The target is an ABM domain-containing protein from Alphaproteobacteria.

Target sequence: MADLTNVAYFTAKPGRSGELGDELLQLVTPSRNEEGCLRYEIHQSNDVPDVWMVLEDWRHASDFKLHMNTPYVQAFMAKVPDLCVEDVEICGYQQRSPQV

Starting minibinder sequence: HEETEEERRERRRRTARRRLGNVRSYIETLKSEREEAKEELEEVEEALESGEGGSEEELEKRRKFLKRLLDAVRWLIQMLKDQRERLLEILAQ

Predicted starting complex, target first:
């Protein structure tokens, strides 16, 4: 069961949505290989295709912090000012429903 | 009804104010966690020096973990401080 669920929102600059999506998708395999990662999914908004959302579940809140400090996340985050209109918005949640 | 330019500017400011509150709150939480981790690291290092307080193997593992955690928390705090400054710039206009 995850102690932390994060939803992270990225909004691409006009014309950069496909490139942002490609960069986000490159994070999937290394993130899922982290011991504390229980879910890592990339979603694109239907209504606003420039908006992308990452759904993450972490075994412990510390696992998310370690994830953010990895070379591949830091390399991606360095591209955000070029690809996105604004900073990432990361919203943290606690699951209250039973795990299926 | 399409959103006017003035309505768009006001929505952008409302969003920035909400995000600023969240960013400030998270920074304070991370600062608290940083201090707690620093205190535990000192205790672990003292236990390693004295030879008291448990298994040397477990203490070294805990020390390594705490150092990694502190690096991560420091990075995240700085990232959020940078976001805070950009949000303040939006609200200052």
């Amino acid at each position: 069961m995850a102690d932390l669920t994060n939803v992270a929102y990225f909004t691409a600059k006009p014309g950069r949505s496909g490139e942002l999506g490609d960069e986000l998708l490159q994070l999937v395999t290394p993130s899922r290989n982290e011991e504390g990662c229980l879910r890592y999914e990339i979603h694109q908004s239907n209504d606003v295709p420039d908006v992308w959302m990452v759904l993450e579940d972490w075994r412990h809140a510390s696992d998310f912090k370690l994830h953010m400090n990895t070379p591949y996340v830091q390399a991606f985050m360095a591209k955000v000012p070029d690809l996105c209109v604004e900073d990432v918005e990361i919203c943290g949640y606690q699951q209250r429903s039973p795990q299926v | 009804h399409e959103e006017t330019e003035e309505e768009r500017r006001e929505r952008r400011r409302r969003t920035a104010r909400r995000r600023l509150g969240n960013v400030r709150s998270y920074i304070e939480t991370l600062k608290s966690e940083r201090e707690e981790a620093k205190e535990e690291l000192e205790e672990v290092e003292e236990a390693l020096e004295s030879g008291e307080g448990g298994s040397e193997e477990e203490l070294e593992k805990r020390r390594k973990f705490l150092k990694r955690l502190l690096d991560a928390v420091r990075w995240l705090i700085q990232m959020l401080k940078d976001q805070r400054e950009r949000l303040l710039e939006i609200l200052a206009q």

All structures and changes in binding described here are computed, and none has been checked by experiment.

What does Gln83Trp, in the binder's second helix, do to the starting design?

Prediction: The variant ranks far lower. Gln83 rests against target Asp87 and hydrogen-bonds to the backbone of target Val88. With tryptophan, no reliable binding arrangement emerges, perhaps because the bulky ring cannot fit where the slim amide does.

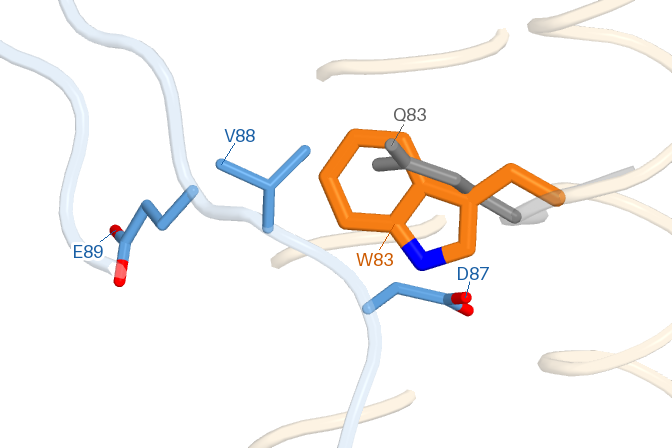
Gln83Trp is shown with the old side chain in gray, the new one in orange, and target Asp87, Val88 and Glu89 in blue. The close-ups each come from a single predicted structure, whose polar contacts are dashed; the discussion ignores those that don't recur across predictions.

How does Arg19Glu, in the first helix, fare?

Prediction: It is expected to hurt badly. Arg19 forms a salt bridge with target Glu86, hydrogen-bonds to the target backbone at Asp87 and Val88, and lies against Glu89. The glutamate variant finds no convincing placement, plausibly because this acidic stretch repels it.

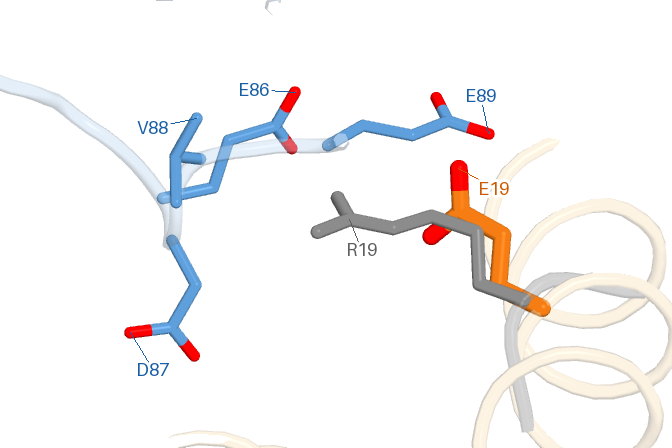
Arg19Glu is overlaid on the earlier design's pose, beside target Glu86, Asp87, Val88 and Glu89.

What follows from Asp71Val in the second helix?

Prediction: The rank hardly moves, and the starting design remains the current lead. Both side chains merely graze target Asn69, so there seems little to gain or lose.

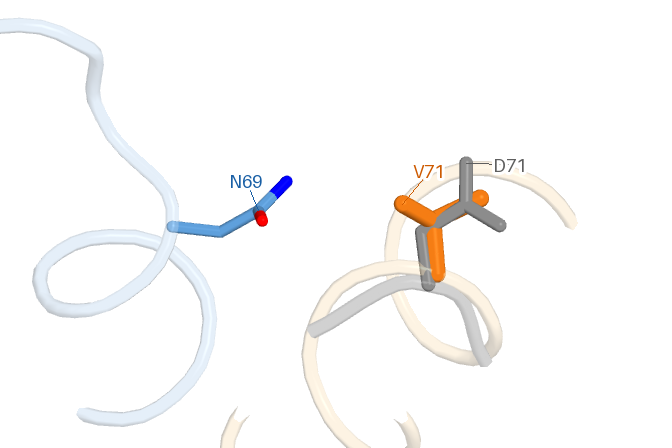
Asp71Val appears with target Asn69.

And Arg68Val, one turn earlier?

Prediction: This is a poorer predicted binder. Arg68 lies against target Leu66, whereas valine only brushes target Leu66 and Asn69. A short, branched side chain may suit this helical position poorly.

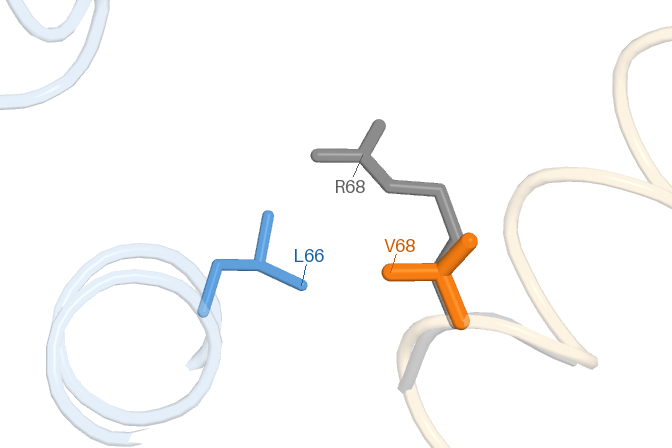
Arg68Val is drawn beside target Leu66.

What is the effect of Asn22Lys in the first helix?

Prediction: It ranks higher and becomes the current lead. Asparagine scarcely reaches target Glu89, but lysine forms a salt bridge with it and a hydrogen bond to the backbone of target Ile90. Added length and positive charge probably suit this acidic strand, outweighing the lost contact between binder Leu69 and target Ser62.

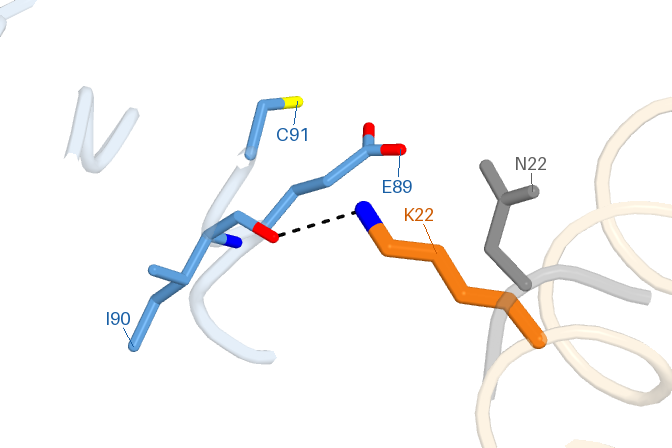
Asn22Lys is shown with target Glu89, Ile90 and Cys91.

With Lys22 carried forward, how does Arg68Lys in the second helix compare?

Prediction: It is predicted to be tolerated, with no gain, so Arg68 stays. Lysine touches target Leu66 more lightly than arginine does, suggesting that close packing here is dispensable.

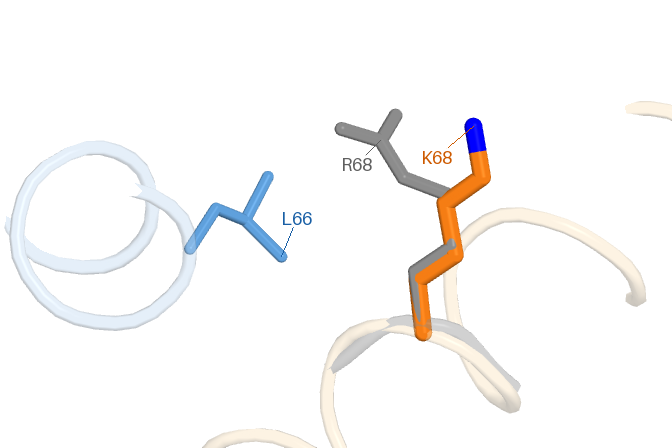
Arg68Lys appears next to target Leu66.

What happens with Arg18Met in the first helix?

Prediction: The calculation disfavors it. Arg18 makes a salt bridge with target Glu89, while methionine keeps no lasting contact with the target. The charge appears to matter even with binder Lys22 engaging the same glutamate.

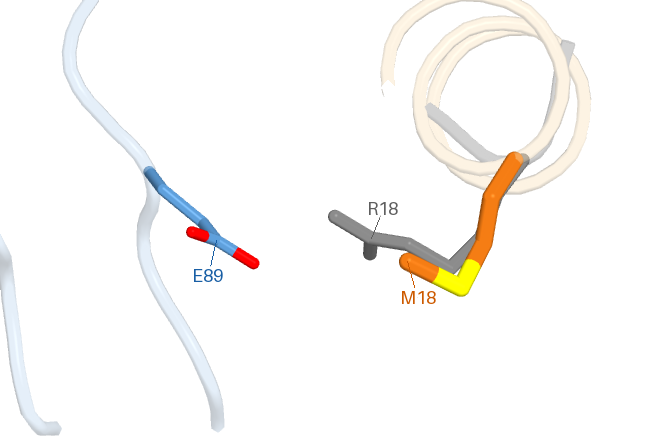
Arg18Met is drawn with target Glu89.

Where does Phe65Thr, in the second helix, rank?

Prediction: It ranks lower than the current lead. Binder Phe65 sits against target Ser62, and threonine holds no consistent contact. The smaller side chain probably cannot span the gap.

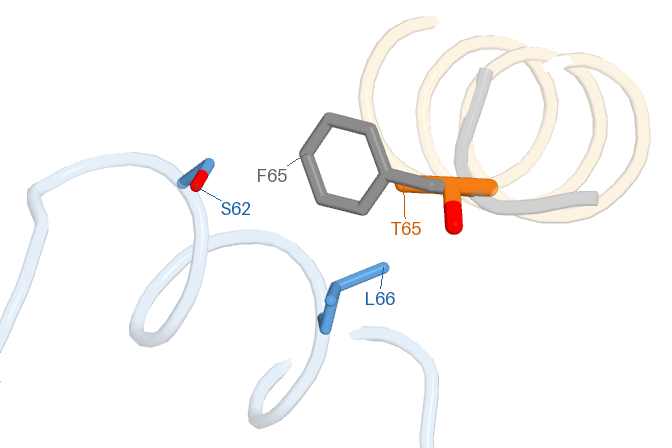
Phe65Thr is shown near target Ser62 and Leu66.

How does the design respond to Trp75Met in the same helix?

Prediction: The variant is a better predicted binder and takes over as the current lead. Tryptophan contacts target Met68, Gln74 and Met77, while methionine settles against target Met68 and Asn69. A flexible nonpolar chain may fit this surface more easily than a rigid ring, though the contacts alone do not explain the gain.

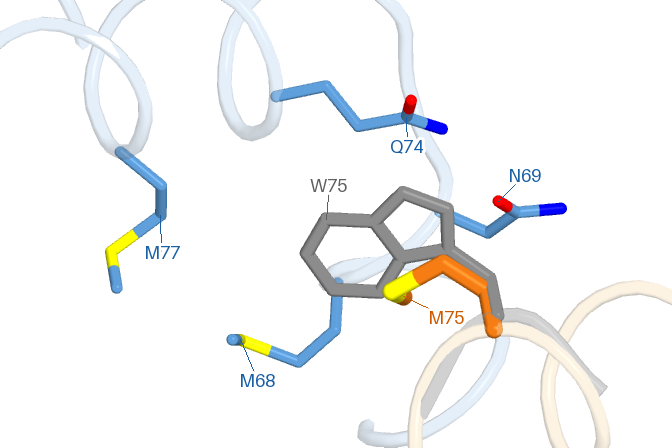
Trp75Met appears among target Met68, Asn69, Gln74 and Met77.

With Lys22 and Met75 in place, what does Glu33Asn in the first helix do?

Prediction: It is predicted to be highly damaging. Glu33 forms a salt bridge with target Lys65, and with neutral asparagine the binder cannot be placed reliably. That charge pair may help anchor the first helix.

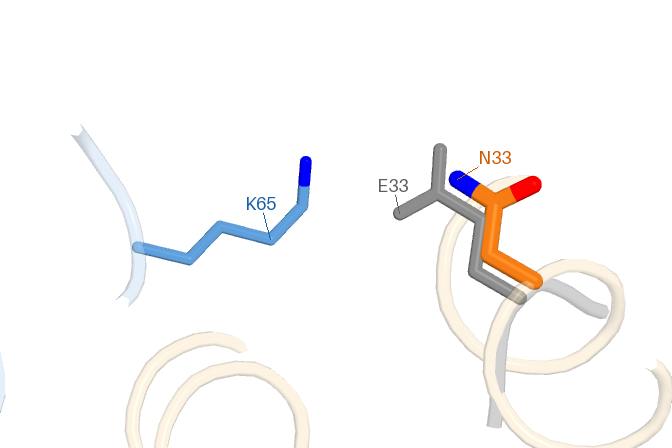
Glu33Asn is superimposed on the earlier design's pose, with target Lys65.

What about Glu33Asp?

Prediction: It ranks about level with the current lead, which keeps Glu33. Aspartate preserves the salt bridge to target Lys65, and binder Val73 gains contact with that lysine. Since aspartate and asparagine are similar in size, their different outcomes point to charge.

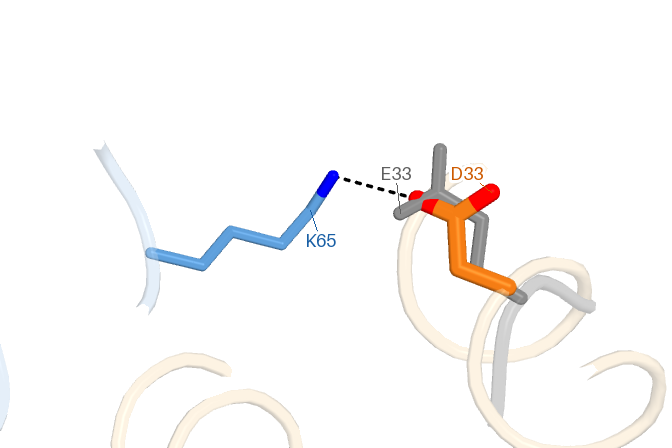
Glu33Asp is drawn beside target Lys65.

And Glu33Arg?

Prediction: The calculation strongly disfavors it. The acidic partner of target Lys65 is gone, and no dependable complex is modelled. Arginine would bring like charges together, which fits the inference that this position needs an acid.

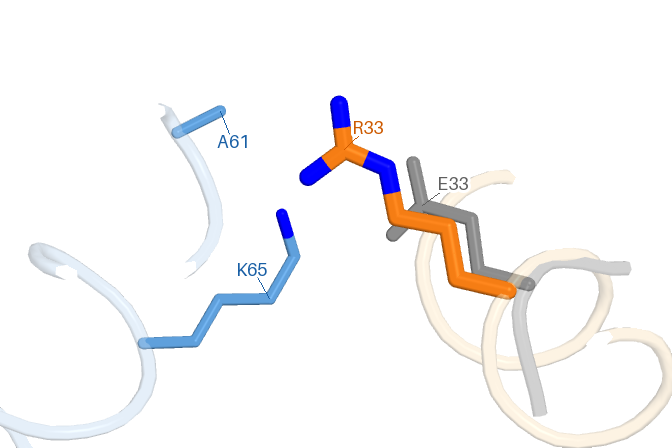
Glu33Arg is laid over the earlier design's pose, near target Ala61 and Lys65.

How does Leu69Gln, in the second helix, turn out?

Prediction: It is a far poorer predicted binder. Leucine nestles against target Ser62 and Lys65. Glutamine instead contacts target Ser62 and Leu66 and hydrogen-bonds to the Ser62 backbone. Binder Val73 gains contact with target Lys65, but binder Leu76 loses its hold on target Lys65 and Met68. The new hydrogen bond apparently cannot repay the disturbed nonpolar packing.

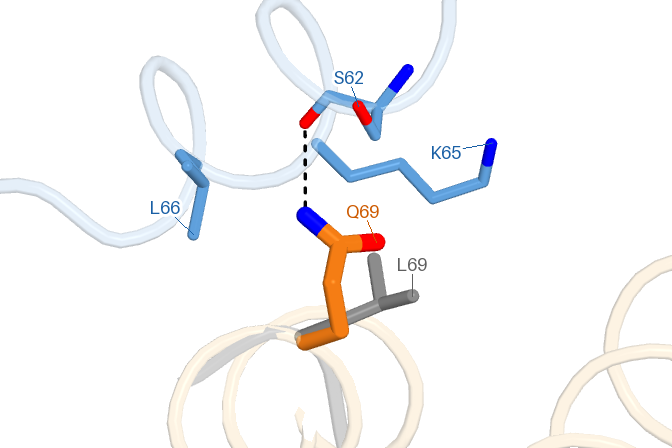
Leu69Gln is shown with target Ser62, Lys65 and Leu66.

What comes of Arg86Trp, toward the end of that helix?

Prediction: The mutation is expected to hurt severely. Binder Arg86 forms a salt bridge with target Asp87. Tryptophan lies against target Glu86 and Asp87, but covering these acids without balancing their charge is probably a poor exchange.

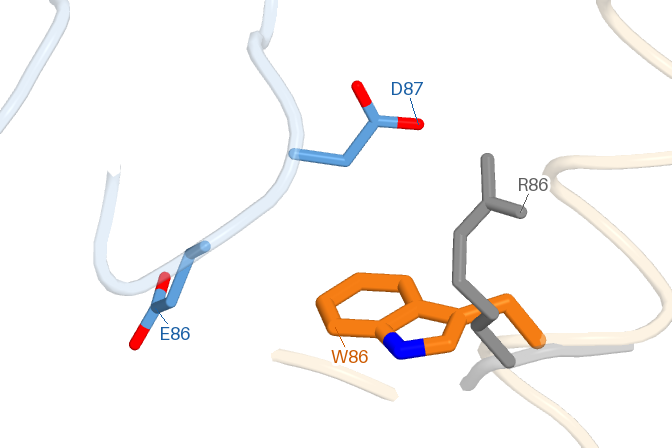
Arg86Trp appears beside target Glu86 and Asp87.

How does Arg68Gln, also in the second helix, compare?

Prediction: The rank is essentially unchanged, and the current lead stands. Glutamine only skims target Leu66, where arginine rests more fully. Lysine and valine loosen that contact too, so its loss does not explain why valine alone ranks lower. Longer polar side chains may simply suit this stretch of helix better.

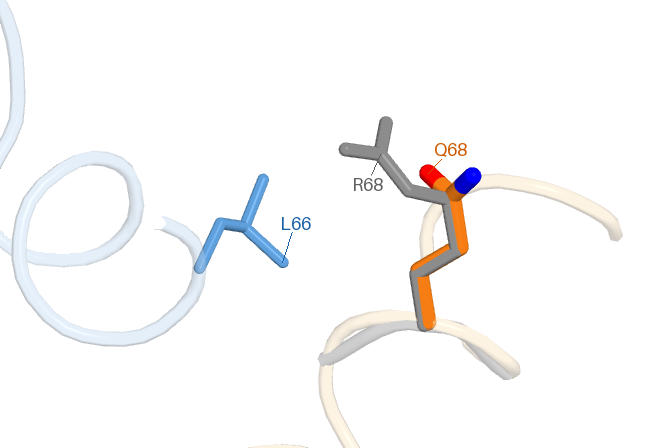
Arg68Gln is drawn with target Leu66.

What does Arg19Thr do in the first helix?

Prediction: It ranks far lower. Threonine retains none of arginine's contacts with target Glu86 through Glu89. Binder Lys22 also loses its hydrogen bond to target Ile90, and binder Gln83 its contact with target Asp87, although binder Val73 now meets target Lys65. Together with Arg19Glu, this suggests that losing arginine's reach and charge is costly even without added repulsion.

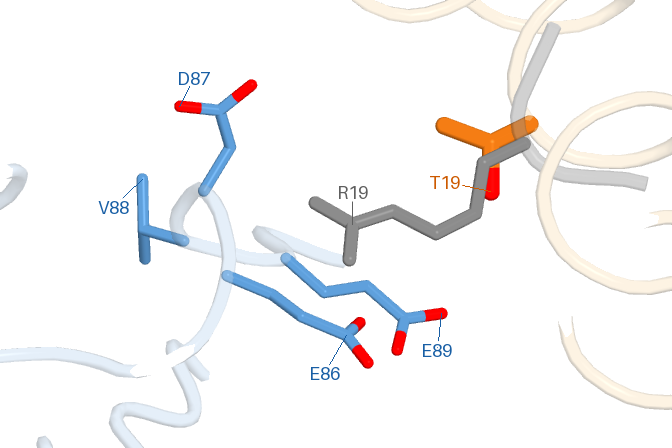
Arg19Thr is shown with target Glu86, Asp87, Val88 and Glu89.

The best design overall is Asn22Lys/Trp75Met, a far better predicted binder than the starting design.

Final sequence: HEETEEERRERRRRTARRRLGKVRSYIETLKSEREEAKEELEEVEEALESGEGGSEEELEKRRKFLKRLLDAVRMLIQMLKDQRERLLEILAQ

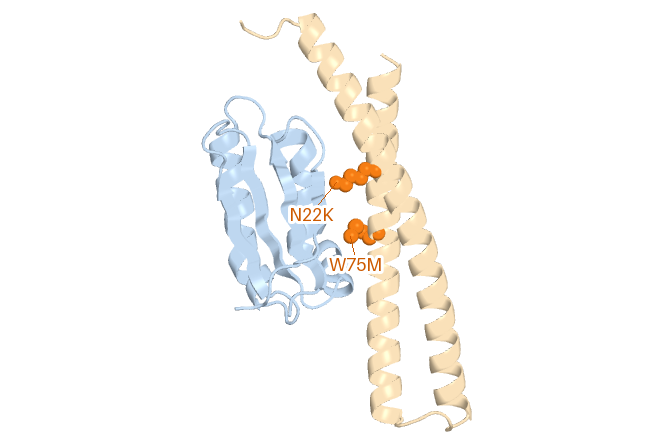
The whole final complex shows the target in pale blue and the binder in pale orange, with the Asn22Lys/Trp75Met side chains as orange spheres.

The predictions favor a binder that matches the target's charges on either side of a nonpolar patch. Facing target Glu86 through Ile90, they favor long, positive side chains at binder positions 18, 19, 22 and 86, with Arg19 and Lys22 also bonding to the target backbone, and glutamine over tryptophan at 83. Opposite target Lys65, binder position 33 calls for an acid, either glutamate or aspartate.

Along the target's helical surface from Ser62 to Asn69, the favored binder residues are a large Phe65, a nonpolar Leu69 and a flexible Met75. Binder Leu30, Ala72, Leu76 and Met79 also lie there but are untested. Binder position 68 accepts arginine, lysine or glutamine, and 71 accepts aspartate or valine. The calculations advise against removing or reversing the paired charges, placing tryptophan against the acidic loop, making position 69 polar, and putting short, branched side chains at 65 or 68.